# Mutations at the interface of a nanobody and CheA

The target was the CheW-like domain of chemotaxis protein CheA from *Cereibacter sphaeroides*.

Target sequence: VLDGMVVDVGGQTMVVPVSAIVETLRPRPADIHVLGSGDQVVAIRGSLVPIVDCGSIFGFRAPVRSYEESVLLLVETARQKLCALVVDTIHDQRQVVIKGLENGYGRIPGVAAATILGDGRIALIIAPEEAVDIGTS

Starting nanobody, numbered sequentially along its chain, as is the target: EVQLVESGGGLVQPGRSLTLSCAASGFTVSNYYMGWYRQAPGKQRELVAAIVYGMPIYADSVKGRFTISRDNAKNSIYLQMNSLRPEDTALYYCARINPGIGGPPADYWGQGTQVTVSS

Structure prediction before any mutation:
């Protein structure tokens, strides 16, 4: 059981573990920068934080062109690596049960599990460290 | 033109098995969340099992007894129900599941197939 932030990404219900979330924010366009590599970063309190577009890395939708309608979840990994995950909307915070991969079928990169929420809806639980690794490699 | 047609329901004794089938037409099942719901008399429809990106998930009440599977060539999904109990008695529906939070839980339902577990 974990506390999870229920979000929408490209029409998909997903859950981000709250323990990984430092804060949520709506970025101003002026804080978004595109590096020479094409990678995007967001300026947060004097730091440049990589942006990982969840819709893009999972293939649920095209990369977001404007973040005005999006929410960023600032996540921190165990190695203190900061990253801003792009989600489309935040709904609420719930306790969810993690169903691990004990049955031996393959993993989806960046997704720790699929679960049934208390209201009967299906959600994909994001593995934040893995999602960050996919989006920043 | 989307259709979901269930079959395989029936009257069985406790401890026995049944296999439900759902044939889909008008769309490709592998492109969607697909699953089985059930509704017992006087109760709300509840999710029993689903296939999500090839991963099966189950309600706690059926875990270890029921197995969902998909046959892409036949554009069908199945529910193998083992060790059936009287509380599994319900009308079972095949569904094309909405993956989002808003709106109805599924955008298409089958007609349902009755499963009755009784001595």
């Amino acid at each position: 059981v974990l506390d999870g932030m229920v979000v929408d990404v490209g029409g998909q219900t997903m859950v981000v573990p709250v323990s990984a979330i430092v804060e949520t924010l709506r970025p101003r366009p002026a804080d978004i920068h595109v590096l020479g590599s094409g990678d995007q970063v967001v300026a947060i309190r004097g730091s440049l934080v990589p942006i990982v577009d969840c819709g893009s890395i999972f293939g649920f939708r095209a990369p977001v062109r404007s973040y005005e309608e999006s929410v960023l979840l600032l996540v921190e990994t165990a190695r203190q690596k900061l990253c801003a995950l792009v989600v489309d909307t935040i709904h609420d915070q719930r306790q969810v049960v993690i169903k691990g991969l004990e049955n031996g079928y393959g993993r989806i990169p960046g997704v720790a599990a699929a679960t049934i929420l208390g209201d009967g809806r299906i959600a994909l639980i994001i593995a934040p460290e893995e999602a960050v690794d996919i989006g920043t490699s | 033109e989307v259709q979901l047609v269930e079959s395989g329901g029936g009257l069985v004794q406790p401890g026995r098995s049944l296999t439900l089938s759902c044939a889909a037409s008008g769309f490709t099942v592998s492109n969607y969340y697909m699953g089985w719901y059930r509704q017992a008399p006087g109760k709300q429809r509840e999710l029993v099992a689903a296939i999500v990106y090839g991963m099966p998930i189950y309600a706690d009440s059926v875990k270890g007894r029921f197995t969902i599977s998909r046959d892409n060539a036949k554009n069908s999904i199945y529910l193998q129900m083992n060790s059936l109990r009287p509380e599994d008695t319900a009308l079972y529906y095949c569904a094309r599941i909405n993956p989002g939070i808003g709106g109805p839980p599924a955008d298409y339902w089958g007609q349902g197939t009755q499963v009755t577990v009784s001595s």

All structures and binding outcomes here were computed, with no measurements behind them.

## Round 1: Pro56→Thr

Pro56→Thr left predicted affinity about level with that of the starting design, which remained the reference. In CDR2, proline had made no steady contact with the target. Threonine hydrogen-bonded to the backbone of target Glu102 through both its main chain and its hydroxyl. Such bonds replace bonds to water, which may explain why they brought no net gain.

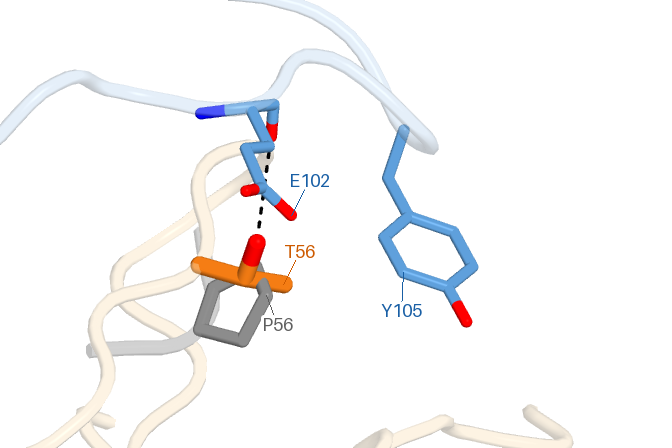
Pro56→Thr, with the old side chain in gray, the new one in orange, and target Glu102 and Tyr105 in blue. Only one of the repeated predictions is pictured each time, with dashes for its possible hydrogen bonds; the description keeps to bonds found in a majority of the models.

## Round 2: Pro56→Leu

For Pro56→Leu, the prediction was better binding, and this design became the reference. Leucine also formed the main-chain bond to target Glu102, and its side chain lay along the target loop at Glu102, Asn103, Gly104 and Tyr105. Binder Ile51 gained contact with target Tyr105 as well. Since the backbone bond had not sufficed with threonine, the larger nonpolar side chain was the likely source of the gain.

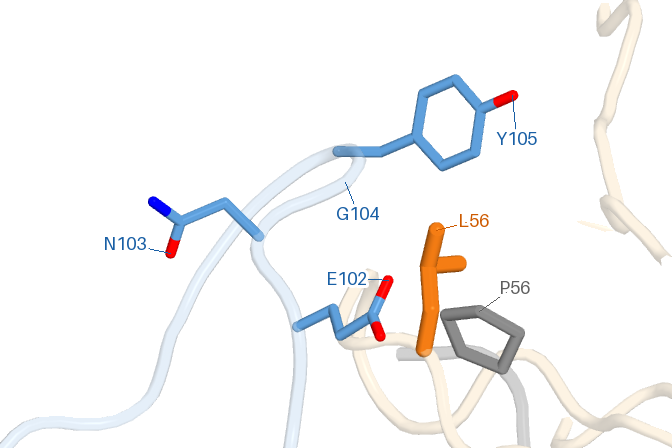
Pro56→Leu beside target Glu102, Asn103, Gly104 and Tyr105.

## Round 3: Tyr53→His

Tyr53→His did not appreciably move predicted binding and was set aside. The CDR2 tyrosine had touched target Gln12, Phe60 and Ile108 and hydrogen-bonded to Gln12. Histidine kept the Phe60 and Ile108 contacts but lost Gln12, against which binder Tyr33 now rested. A smaller ring apparently covered the hydrophobic patch well enough.

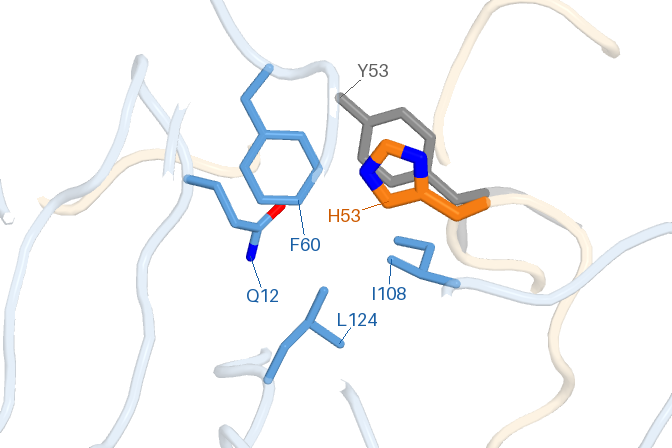
Tyr53→His with target Gln12, Phe60, Ile108 and Leu124.

## Round 4: Met55→Leu

Introducing Met55→Leu decreased the computed affinity, so methionine stayed. From CDR2 it had reached target Leu101, Arg107 and Ile108. Leucine retained the aliphatic partners but lost Arg107, while binder Leu56 lost target Asn103. Both side chains are hydrophobic, so the difference probably lay in the reach and flexibility of unbranched methionine.

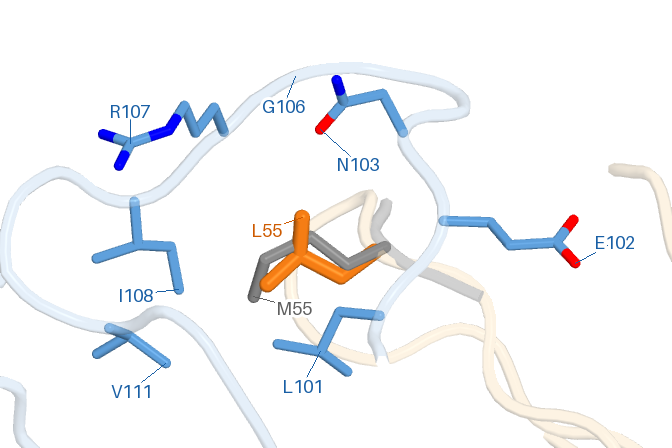
Met55→Leu among target residues including Leu101, Arg107 and Ile108.

## Round 5: Ile101→Phe

Following Ile101→Phe, the binder was expected to hold the target slightly more tightly, and the mutation joined Leu56 in the reference. In CDR3, isoleucine had lain against target Thr13 and His91, whereas phenylalanine met Val6 and His91. The main-chain bonds to target Thr13 and Arg121 survived. The broad ring may have fitted this strand surface a little better without disturbing the loop.

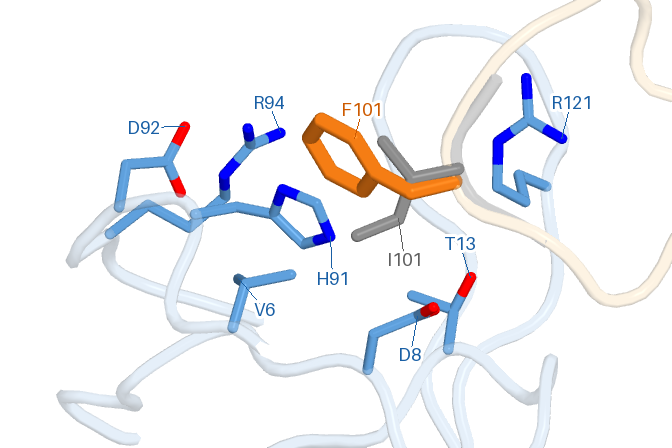
Ile101→Phe near target Val6, Thr13, His91 and Arg121.

## Round 6: Gly54→Val

Gly54→Val probably made no difference to binding, as modelled, and was not kept. The CDR2 glycine had bonded backbone to backbone with target Gly104 and Tyr105. Valine extended that pairing to Gly106 and touched target Tyr105, Gly106 and Arg107. However, binder Leu47, Ile51 and Val52 lost contact with target Ile116, Tyr105 and Leu124, respectively, perhaps cancelling the local gain.

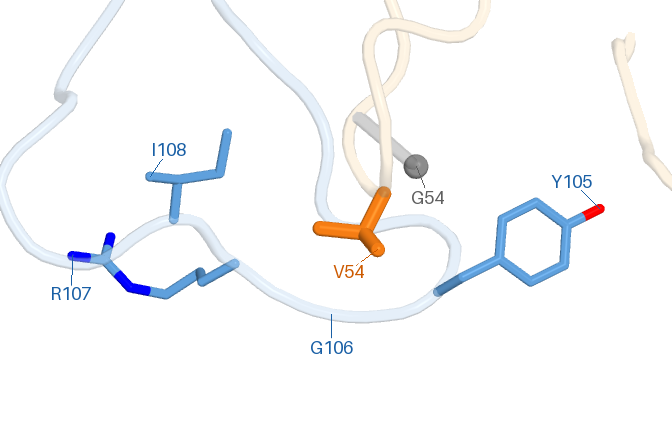
Gly54→Val alongside target Tyr105, Gly106, Arg107 and Ile108.

## Round 7: Pro99→Gly

Pro99→Gly weakened predicted affinity, and the reference stood. Glycine preserved this CDR3 position's main-chain bonds to target Thr13 but lost the contact that proline's ring had made with target Gln12. Further along, the backbone of binder Phe101 lost its bonds to target Thr13 and Arg121. Proline restricts backbone rotation and may have held the loop in a shape suited to those bonds.

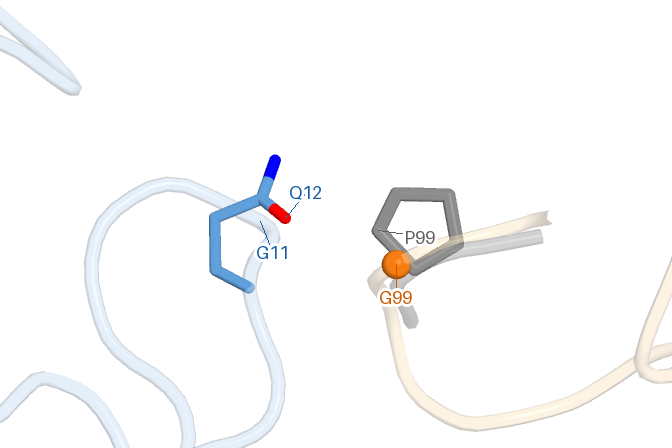
Pro99→Gly with target Gly11 and Gln12.

## Round 8: Leu56→Thr

The computed verdict on Leu56→Thr was worse binding, so leucine was retained. Threonine kept the backbone bond to target Glu102, but of the stretch from Glu102 to Tyr105 that leucine had covered, it lay against only Tyr105. Binder Ile51 also lost that tyrosine. As in the earlier rounds at this position, a small polar side chain seemed a poor substitute for a larger hydrophobic one.

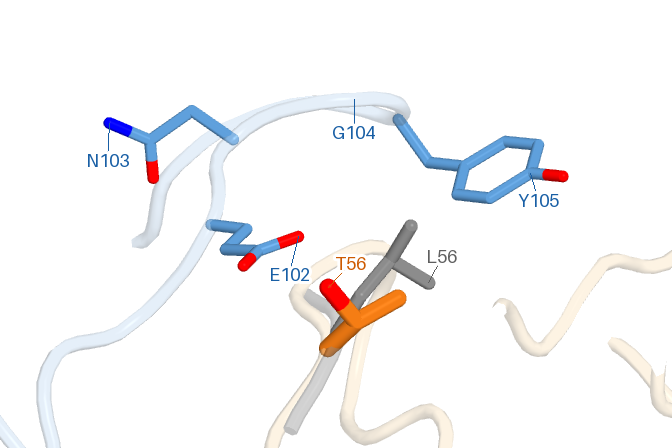
Leu56→Thr beside the target loop from Glu102 to Tyr105.

## Round 9: Tyr58→His

Tyr58→His scarcely shifted predicted binding and was not adopted. The CDR2 tyrosine had leaned on target Glu102. Histidine hydrogen-bonded to it instead and added a main-chain bond to target Lys99. Meanwhile, the salt bridge from binder Lys63 to target Glu102 disappeared, suggesting a roughly even exchange of polar interactions.

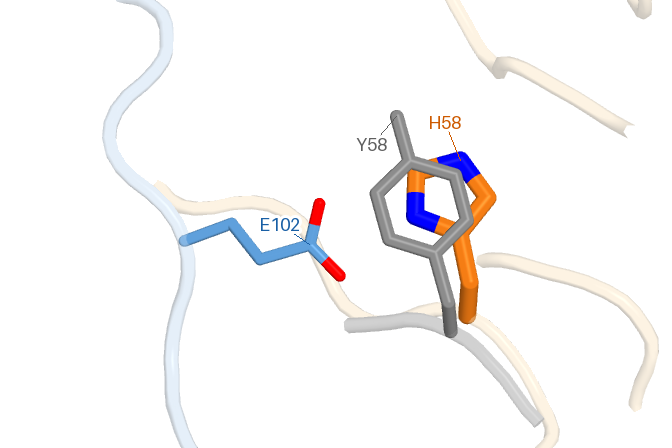
Tyr58→His next to target Glu102.

## Round 10: Pro99→Ser

Introducing Pro99→Ser lowered the modelled affinity, and proline stayed. Serine maintained the contacts with target Gln12 and Thr13 and added hydrogen bonds to Gln12 and the backbone of target Gly11. Yet binder Phe101 again lost its main-chain bonds to target Thr13 and Arg121. This loss, shared with the glycine variant, pointed to loop shape as proline's likely contribution.

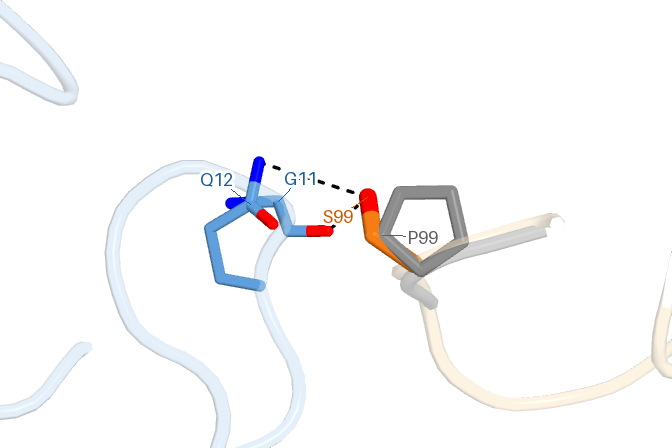
Pro99→Ser with target Gly11 and Gln12.

## Round 11: Pro105→His

After Pro105→His, the nanobody was predicted to bind about as tightly as the reference, which was left unchanged. This CDR3 proline had only grazed target Asp119, Gly120 and Arg121. Histidine hydrogen-bonded to the Asp119 backbone, while binder Ile57 changed partners elsewhere. A bond at the fringe of the interface, competing with water, may have been worth little.

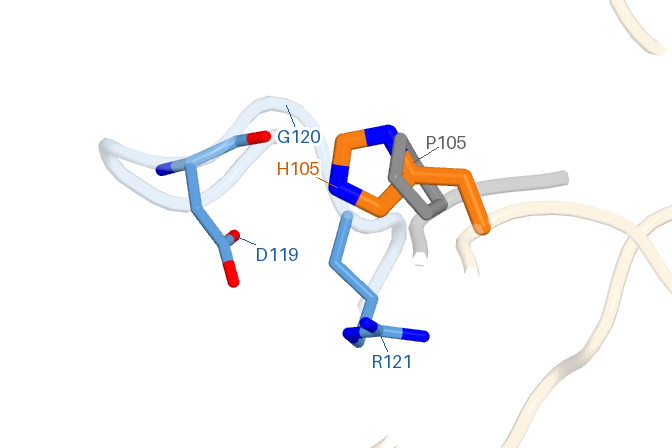
Pro105→His near target Asp119, Gly120 and Arg121.

## Round 12: Gly100→Ser

Gly100→Ser probably impaired binding slightly, according to the prediction, and was dropped. In CDR3, the glycine backbone had bonded to target Thr13 and Arg121. Serine kept the Arg121 bond but traded Thr13 for bonds to the backbone of target Gly11, and binder Phe101 lost its own bond to Arg121. Adding a side chain may have nudged the loop out of its preferred arrangement.

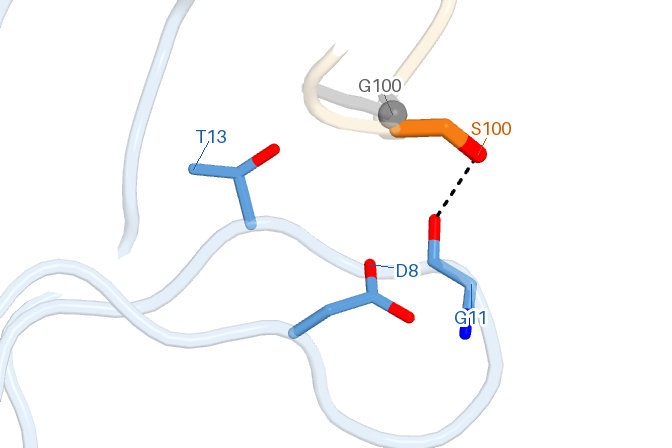
Gly100→Ser with target Asp8, Gly11 and Thr13.

## Round 13: Leu56→Ile

Leu56→Ile left expected affinity essentially as it was, and the reference kept leucine. Isoleucine preserved the backbone bond to target Glu102 but, of leucine's partners along that loop, rested against only Gly104. The contacts alone did not explain why it matched leucine when threonine had not. Hydrophobic bulk may have mattered more than the particular residues touched.

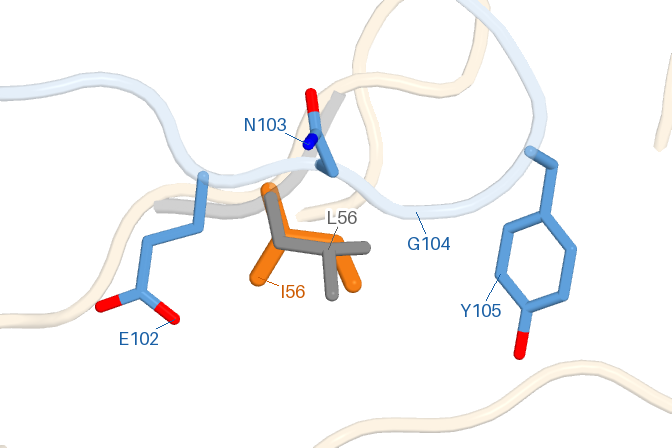
Leu56→Ile beside target Glu102, Asn103, Gly104 and Tyr105.

## Round 14: Tyr33→Leu

For Tyr33→Leu, the computed result was better binding, and the mutation entered the reference. The CDR1 tyrosine had hydrogen-bonded to target Gln12, which leucine merely brushed. Elsewhere, binder Tyr53 gained contact with target Leu124, and binder Gly54 formed a backbone bond with target Gly106. The local contacts did not account for the gain, though the smaller residue may have let CDR2 settle more closely.

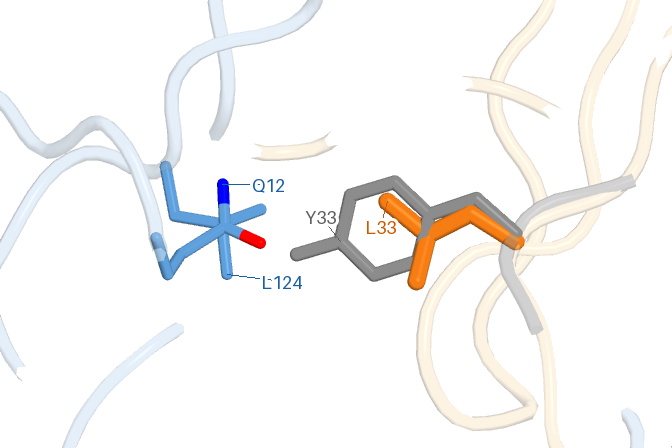
Tyr33→Leu with target Gln12 and Leu124.

## The final design: Tyr33→Leu/Pro56→Leu/Ile101→Phe

The best design carried Tyr33→Leu/Pro56→Leu/Ile101→Phe. It was predicted to bind far better than the starting nanobody, and its interface was modelled with confidence.

Final sequence: EVQLVESGGGLVQPGRSLTLSCAASGFTVSNYLMGWYRQAPGKQRELVAAIVYGMLIYADSVKGRFTISRDNAKNSIYLQMNSLRPEDTALYYCARINPGFGGPPADYWGQGTQVTVSS

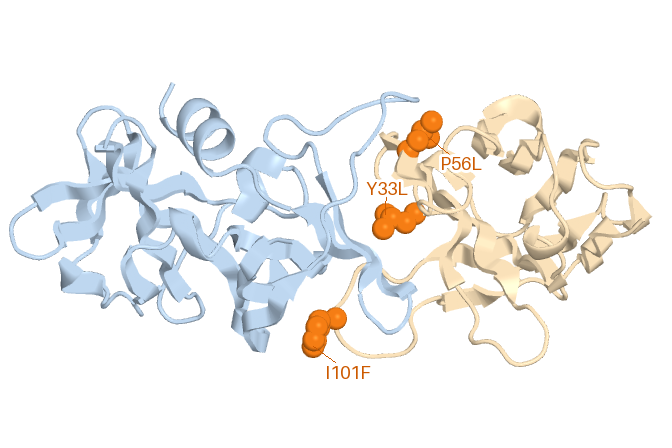
The whole final complex, with the target in pale blue, the binder in pale orange and the side chains that differ from the start as orange spheres.

## What the predictions favored against this target

CDR2 carried much of the interface, running along the target loop from Lys99 to Ile108. The predictions favored a sizeable aliphatic residue, leucine or isoleucine, at binder position 56, and flexible methionine at 55. At binder position 53, either tyrosine or histidine served against target Phe60 and Ile108. In CDR1, leucine was preferred to tyrosine at 33, despite the lost hydrogen bond.

CDR3 engaged target Gly11, Thr13 and Arg121 largely through its main chain. Here the predictions favored binder Pro99 and, more mildly, Gly100 and an aromatic phenylalanine at 101. The framework contributed too, with binder Leu47 against target Ile116 and Ile122, and salt bridges from binder Asp60 and Lys63 to target Lys99 and Glu102, although these positions were never varied.

The binder changes to avoid, by these predictions, were threonine in place of Leu56, leucine at 55, glycine or serine at 99 and, less strongly, serine at 100. Extra hydrogen bonds from positions 54, 58 and 105 brought no clear advantage. Overall, the predictions favored well-fitted nonpolar side chains and an undisturbed CDR3 backbone over added polar contacts.